Minibinder mutations against a Leucobacter Zn ribbon protein

The target was a putative nucleic acid-binding Zn ribbon protein from Leucobacter.

Target sequence: MLESVVVDMGWSSELEQARIIEEWPAFVGTATAEHTTVTGIRDGVLEIQCDSTTWATELRRLRAEMLTRLLTEYPDSEIRDLRFRAPGAPSWRHGPRVVPGRGPRDTYG

Starting binder: HPLIRQIIRLVLRLEREFRRPSPSIPVLASILLQIPERAVQLIEEAEAAGDEEATRRYKRALERMIREFIRNFRELLEERARAAQ

Predicted structure:
């Protein structure tokens, strides 16, 4: 099939990464898939947007197990980690504070 | 490379369609038209960079993809002809 051409070109990792994205619901199960979206793969990190902080926290606890399964099912993917993002966090945030709404107590600076 | 990722996604869509119980010829044709478009761009970028080895490899890959598509498409038509008996 055409996949053999892709492999012969040395694109096996790209092929498996594309499969991870397409097969994400089957990999994590329907319930998890309804609350997650694969947003991309960057530098071997699979990036997943969660629709709640609760889901992001729970999946982060399961990261090592999920990564082990991922590498078993997609051994040529070159994925090295999973990143789970909570809703509402800026992608460039690095400080200890996010202020989505203002509280009256922050008047001291 | 963005073009390589696009080609691979199209290959996966094409293979998924071929594996369906009743593949759609319009869908197969749509996907087939998109693959050479991206492959020609990839070849042109390699030529512009002066990368003669990549250019040759990409041209051979496109030729093989087309031959594999024709083989699969012929098998589909033969299967449909047998089922119509």
């Amino acid at each position: 099939m055409l996949e053999s051409v892709v492999v012969d070109m040395g694109w096996s990792s790209e092929l498996e990464q594309a499969r991870i994205i397409e097969e994400w619901p089957a990999f994590v199960g329907t319930a998890t898939a309804e609350h997650t979206t694969v947003t991309g793969i960057r530098d071997g990190v699979l990036e997943i947007q969660c629709d709640s902080t609760t889901w992001a926290t729970e999946l982060r606890r399961l990261r090592a197990e999920m990564l082990t399964r991922l590498l078993t099912e997609y051994p040529d993917s070159e994925i090295r980690d999973l990143r789970f993002r909570a809703p509402g966090a800026p992608s460039w945030r690095h400080g200890p504070r996010v202020v989505p709404g203002r509280g009256p107590r922050d008047t001291y600076g | 490379h963005p073009l390589i990722r696009q080609i691979i996604r199209l290959v996966l869509r094409l293979e998924r369609e071929f594996r369906r119980p009743s593949p759609s010829i319009p869908v197969l044709a749509s996907i087939l038209l998109q693959i050479p478009e991206r492959a020609v761009q990839l070849i042109e970028e390699a030529e512009a960079a002066g990368d003669e080895e990549a250019t040759r490899r990409y041209k051979r890959a496109l030729e093989r993809m087309i031959r594999e598509f024709i083989r699969n498409f012929r098998e589909l038509l033969e299967e449909r002809a047998r089922a119509a008996q």

All structures were computed, and so was each verdict on whether a mutation strengthened, weakened or maintained binding; nothing was measured.

1. I8Y scored below the reference, meaning the best design so far, here the starting binder. Ile8, in the binder's first helix, had rested against target Val6, Trp11, Glu14 and Leu15. With tyrosine, the binder could not be placed reliably, perhaps because the ring was too large for this mostly hydrophobic patch.

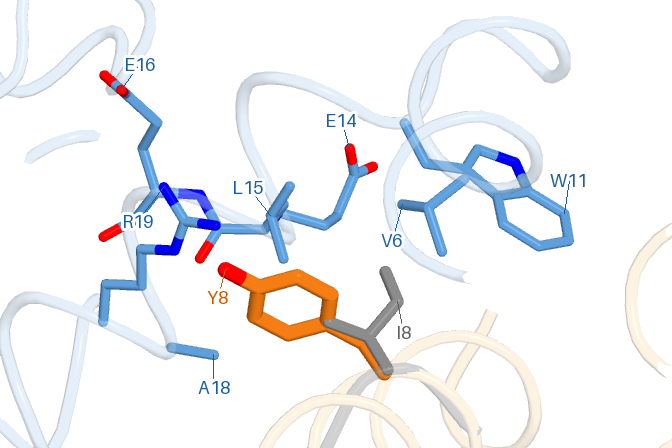
I8Y laid onto the reference pose, with the old side chain gray, the new one orange, and target residues including Val6, Trp11, Glu14 and Leu15 blue. In every panel, a dashed line is a polar contact in that particular model; the text follows the consensus of the predictions, so the two can differ.

2. The predicted effect of N72V was negative. Asn72, in the binder's third helix, had touched target Met1. Valine is more hydrophobic and might seem a good partner for methionine, but the candidate had no dependable bound model, so the contacts left the result unexplained.

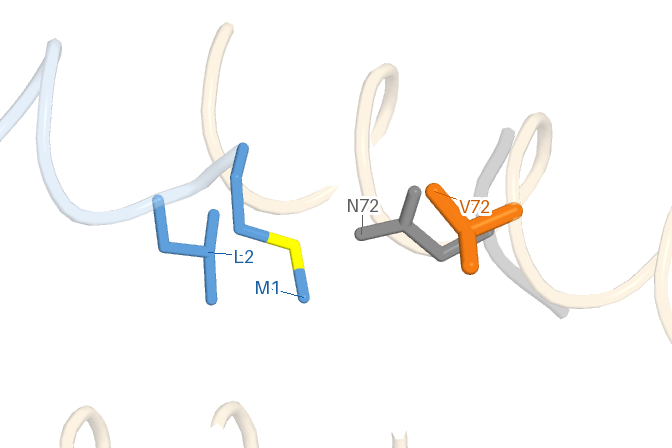
N72V beside target Met1 and Leu2.

3. E15Y+L42W scored below the reference. Binder Glu15, in the first helix, had hydrogen-bonded to the backbone of target Leu2 and Glu3, while binder Leu42, in the second, had met target Trp11. The new complex was uncertain. Losing the carboxylate was a plausible cost, but neither mutation could be blamed alone.

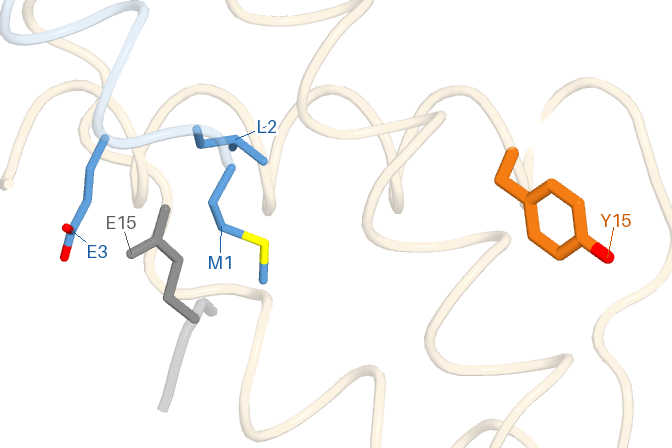
E15Y laid onto the reference pose, with target Met1, Leu2 and Glu3.

4. L14N had a negative predicted effect. Leu14, in the binder's first helix, had lain against target Leu2. No trustworthy placement emerged with asparagine, whose short polar side chain was probably a poor substitute in a contact between leucines.

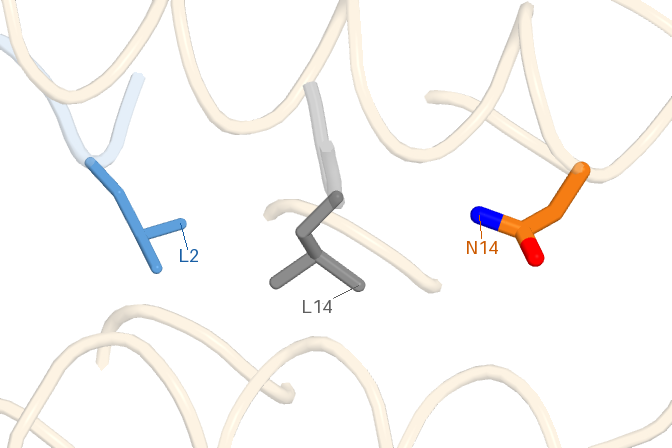
L14N superimposed on the reference pose, next to target Leu2.

5. The candidate E15Y+M65W scored below the reference. It replaced both the binder's hydrogen-bonding Glu15 and its Met65, which had reached from the third helix to target Leu2 and Val5. The binding geometry was unresolved, and either aromatic replacement could have been responsible.

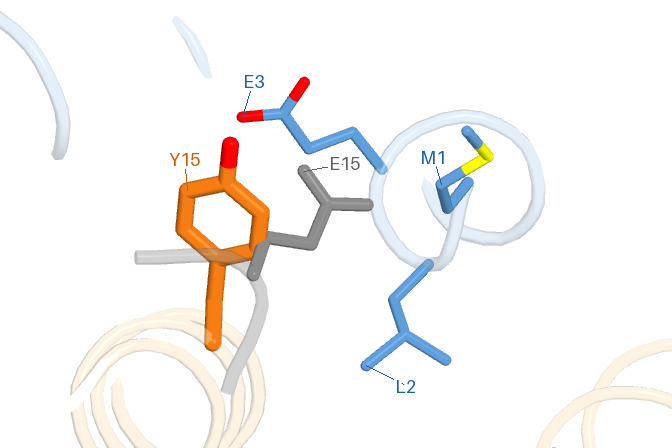
E15Y with target Met1, Leu2 and Glu3.

6. For E68F, the predicted effect was negative. Binder Glu68, in the third helix, had leaned on target Met1 and Leu2, and the candidate lacked a convincing bound arrangement. Although those neighbors are hydrophobic, a flexible acid may have suited the target's amino terminus better than a rigid ring.

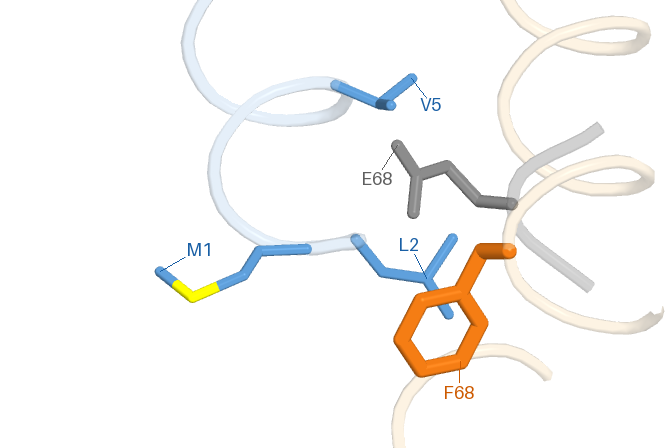
E68F near target Met1, Leu2 and Val5.

7. L14E scored below the reference. It put a charge where binder Leu14 had met target Leu2, and the binder's position became uncertain. Together with the asparagine result, this suggested that the site needed a hydrophobic side chain.

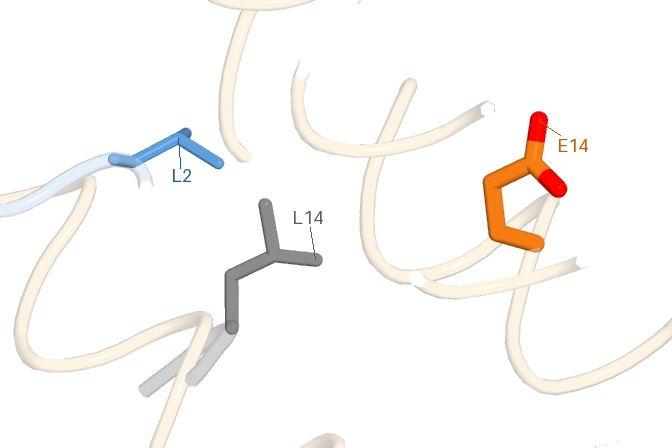
L14E laid onto the reference pose, beside target Leu2.

8. N72I gave a negative predicted effect. As with valine, no reliable model showed what replaced the contact between binder Asn72 and target Met1. Both replacements are nonpolar and branch close to the backbone, and either property may have been unwelcome here.

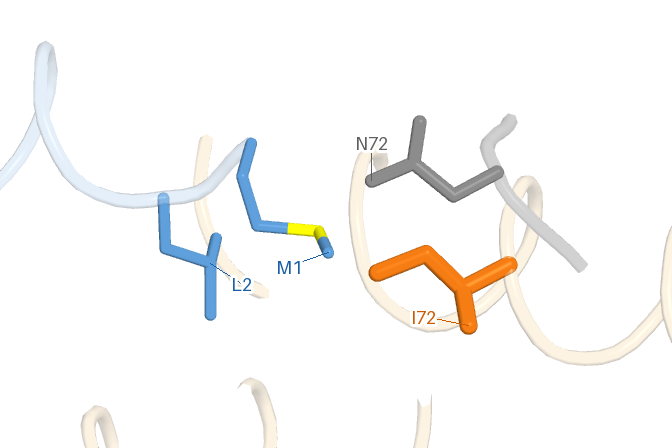
N72I alongside target Met1 and Leu2.

9. With M65F, the candidate scored below the reference, which was still the starting binder. Binder Met65 had fitted against target Leu2 and Val5, whereas phenylalanine yielded no well-defined complex. An aromatic ring may have been too bulky there, a reading consistent with the candidate carrying M65W.

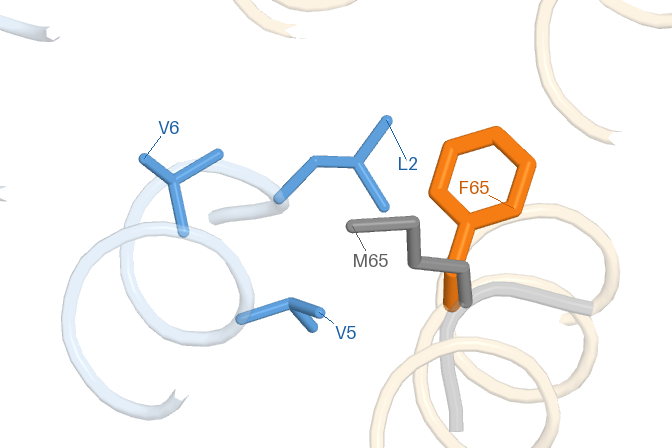
M65F with target Leu2, Val5 and Val6.

10. I8A scored far above the reference and took its place. Where binder Ile8 had touched target Val6, Trp11, Glu14 and Leu15, alanine kept only Leu15, and binder Tyr58 lost target Met9. However, binder His1 gained a backbone hydrogen bond to target Glu14, while binder Arg5 gained contact with that glutamate and a hydrogen bond to target Gln17. The small, helix-favoring alanine probably let the first helix settle better, which also fitted the result with bulky tyrosine.

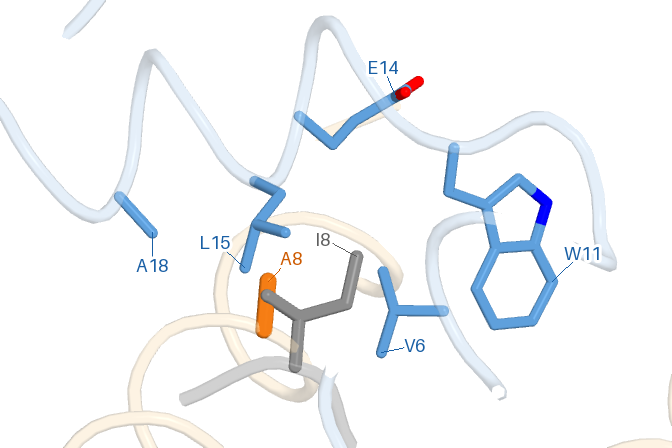
I8A among target Val6, Trp11, Glu14, Leu15 and Ala18.

11. Y58W had a strongly negative predicted effect against the reference, now carrying I8A. This third-helix position touched target Trp11 before and after, but binder Leu42 lost that tryptophan and binder Arg5 lost target Glu14. The larger ring may have nudged the binder out of position.

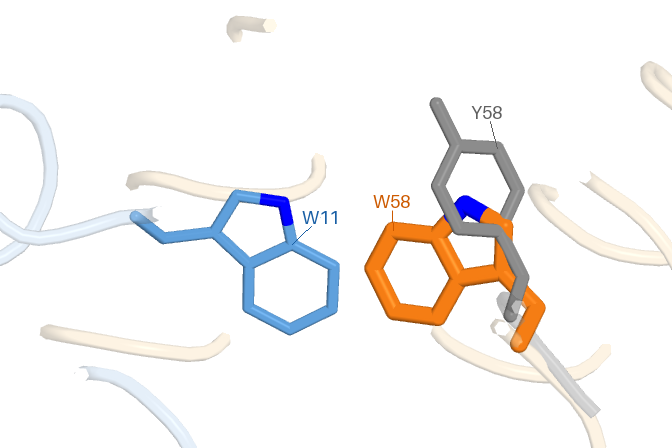
Y58W next to target Trp11.

12. R5Y scored below the reference. Arg5, in the binder's first helix, had hydrogen-bonded to target Gln17 and the backbone of target Ile41. Tyrosine lay against target Gln17, Ala18 and Ile21 but made neither bond, and the bond from binder His1 to target Glu14 also disappeared. The ring apparently could not replace arginine's reach and hydrogen-bond donors.

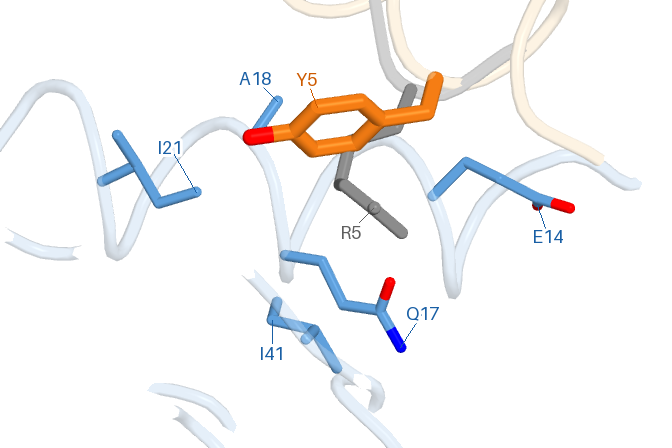
R5Y with target Glu14, Gln17, Ala18, Ile21 and Ile41.

13. The predicted effect of E15D was positive, and the reference became I8A+E15D. Binder Asp15 kept the hydrogen bonds to the backbone of target Leu2 and Glu3 and no longer pressed against Glu3, although their like charges stayed close. Binder Leu42 lost target Trp11. Aspartate is well suited to capping exposed backbone amides at the start of a helix, so the shorter acid may have fitted this end of the target more neatly.

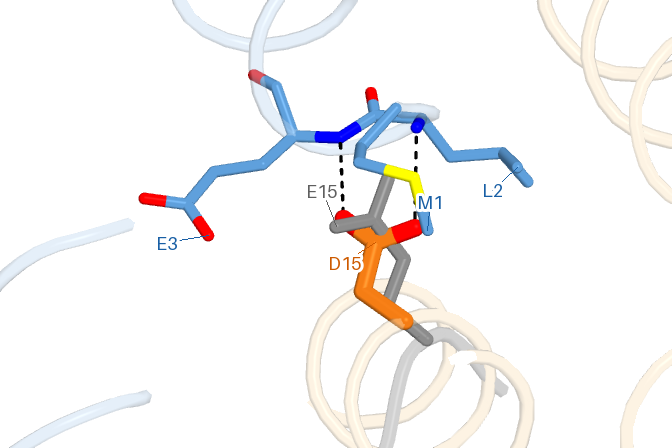
E15D beside target Met1, Leu2 and Glu3.

14. R5E scored far below the new reference. Binder Glu5 only grazed target Glu14, and arginine's hydrogen bonds to target Gln17 and Ile41 were gone, as was the bond made by binder His1. Repulsion from target Glu14 probably added to the cost, which regained contacts at binder Leu42 and Tyr58 did not offset.

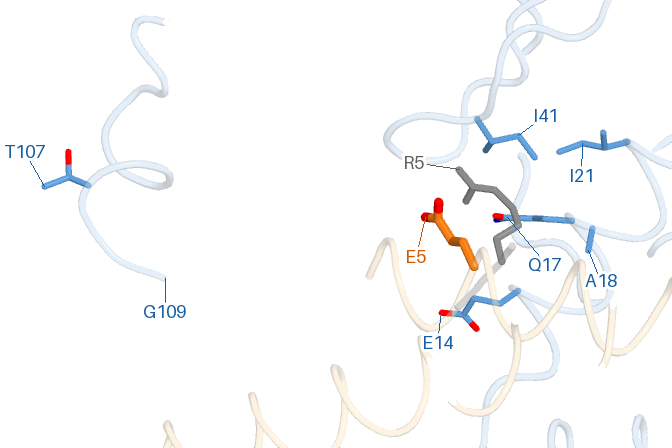
R5E with target residues including Glu14, Gln17, Ala18, Ile21 and Ile41.

15. R64E+E75R scored about level with the reference and was not kept. In the binder's third helix, Glu64 lost arginine's salt bridge to target Asp8, retained target Val5 and added target Met9. Binder position 75 made no lasting target contact in either form. The salt bridge therefore seemed dispensable, unless the new contact or the second mutation compensated.

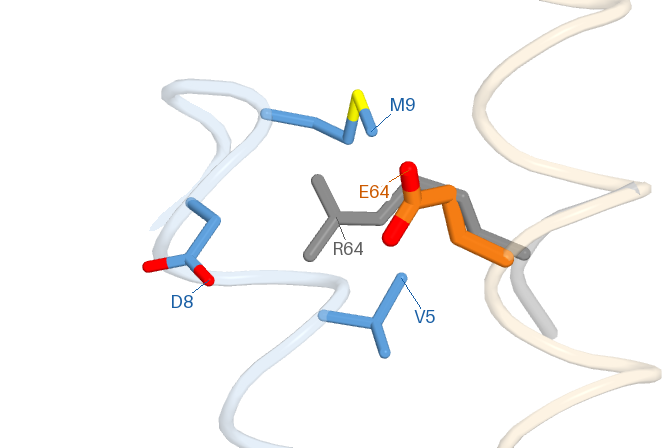
R64E near target Val5, Asp8 and Met9.

16. R5M had a negative predicted effect. Binder Met5 preserved contact with target Glu14, Gln17 and Ala18, but not the hydrogen bonds to target Gln17 and Ile41, and binder His1 again lost its bond. Length and flexibility seemed insufficient without arginine's charged, hydrogen-bonding tip.

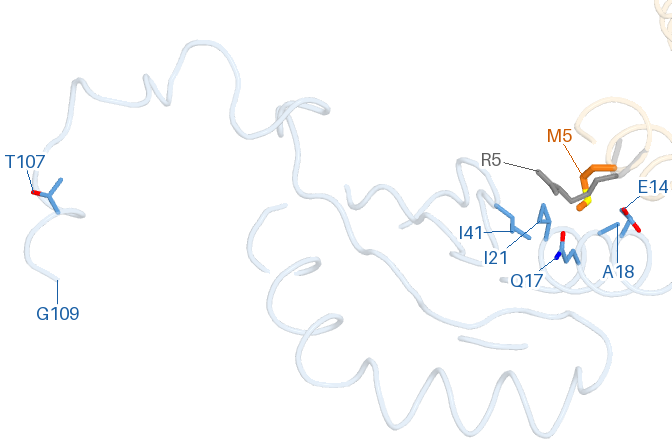
R5M among target residues including Glu14, Gln17, Ala18, Ile21 and Ile41.

17. The candidate R9Y+F69W scored far below the reference. Binder Arg9, in the first helix, had lain along target Ala18 and Ile21 and formed a salt bridge with target Glu22. Binder Phe69, in the third, had only brushed target Leu2. No credible complex was obtained; the lost charge, the added bulk or both could have mattered.

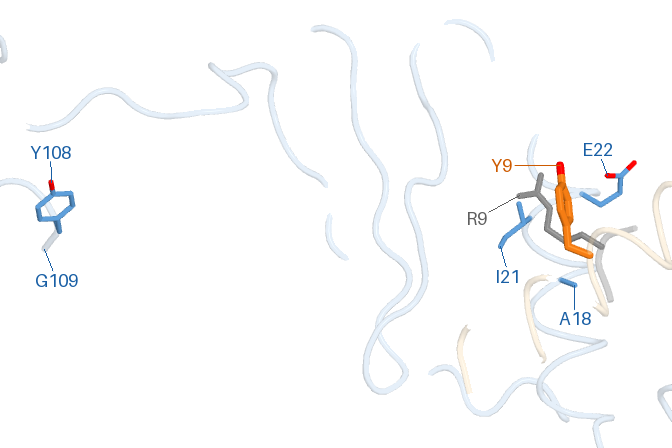
R9Y with target Ala18, Ile21, Glu22, Tyr108 and Gly109.

18. Y58R+M65I had a positive predicted effect and was carried forward. In the binder's third helix, Arg58 only skimmed target Trp11, against which tyrosine had rested, while Ile65 kept methionine's contact with target Val5. Binder Phe18 gained target Leu2 and binder Arg64 gained target Met9, although binder Arg5 lost target Glu14. The pair may have allowed a better seating, but neither mutation could be credited separately.

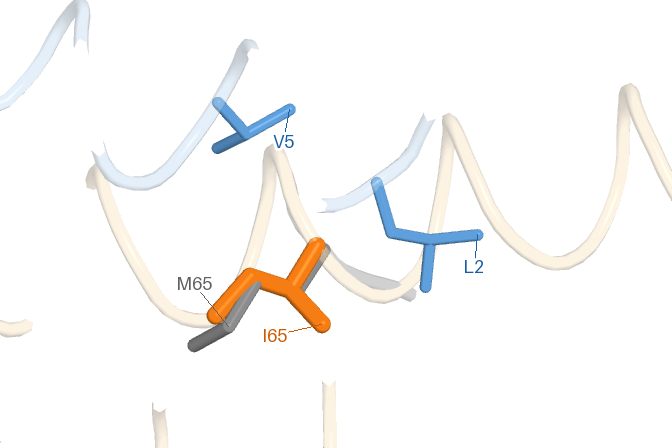
M65I beside target Leu2 and Val5.

The best design overall carried I8A+E15D+Y58R+M65I. It scored far above the starting binder, and its interface was predicted with confidence.

Final binder: HPLIRQIARLVLRLDREFRRPSPSIPVLASILLQIPERAVQLIEEAEAAGDEEATRRRKRALERIIREFIRNFRELLEERARAAQ

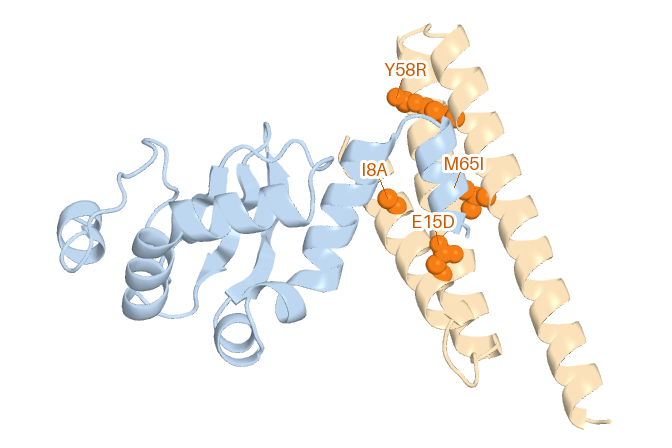
The whole final complex, with the target pale blue, the binder pale orange, and side chains that differ from the start as orange spheres.

So what did this target want from a binder? Along the binder's first helix, the predictions favored a small residue at position 8, facing target Leu15, and arginine at 5, hydrogen-bonded to target Gln17. They also favored a hydrophobic residue at 14, against target Leu2, and a short acid at 15, bonded to the backbone of target Leu2 and Glu3. In the final model, binder Ile4, Val11 and Leu12 supplied further nonpolar contact, while binder Arg9, Arg13 and Arg16 paired with target Glu22, though none of these was tested alone.

On the binder's third helix, the predictions favored Arg58 and Ile65 as a pair, with Glu68 and Asn72 retained. They argued against aromatic replacements at binder positions 5, 8, 65 and 68, tryptophan at 58, polar residues at 14, valine or isoleucine at 72, and methionine or especially glutamate at 5.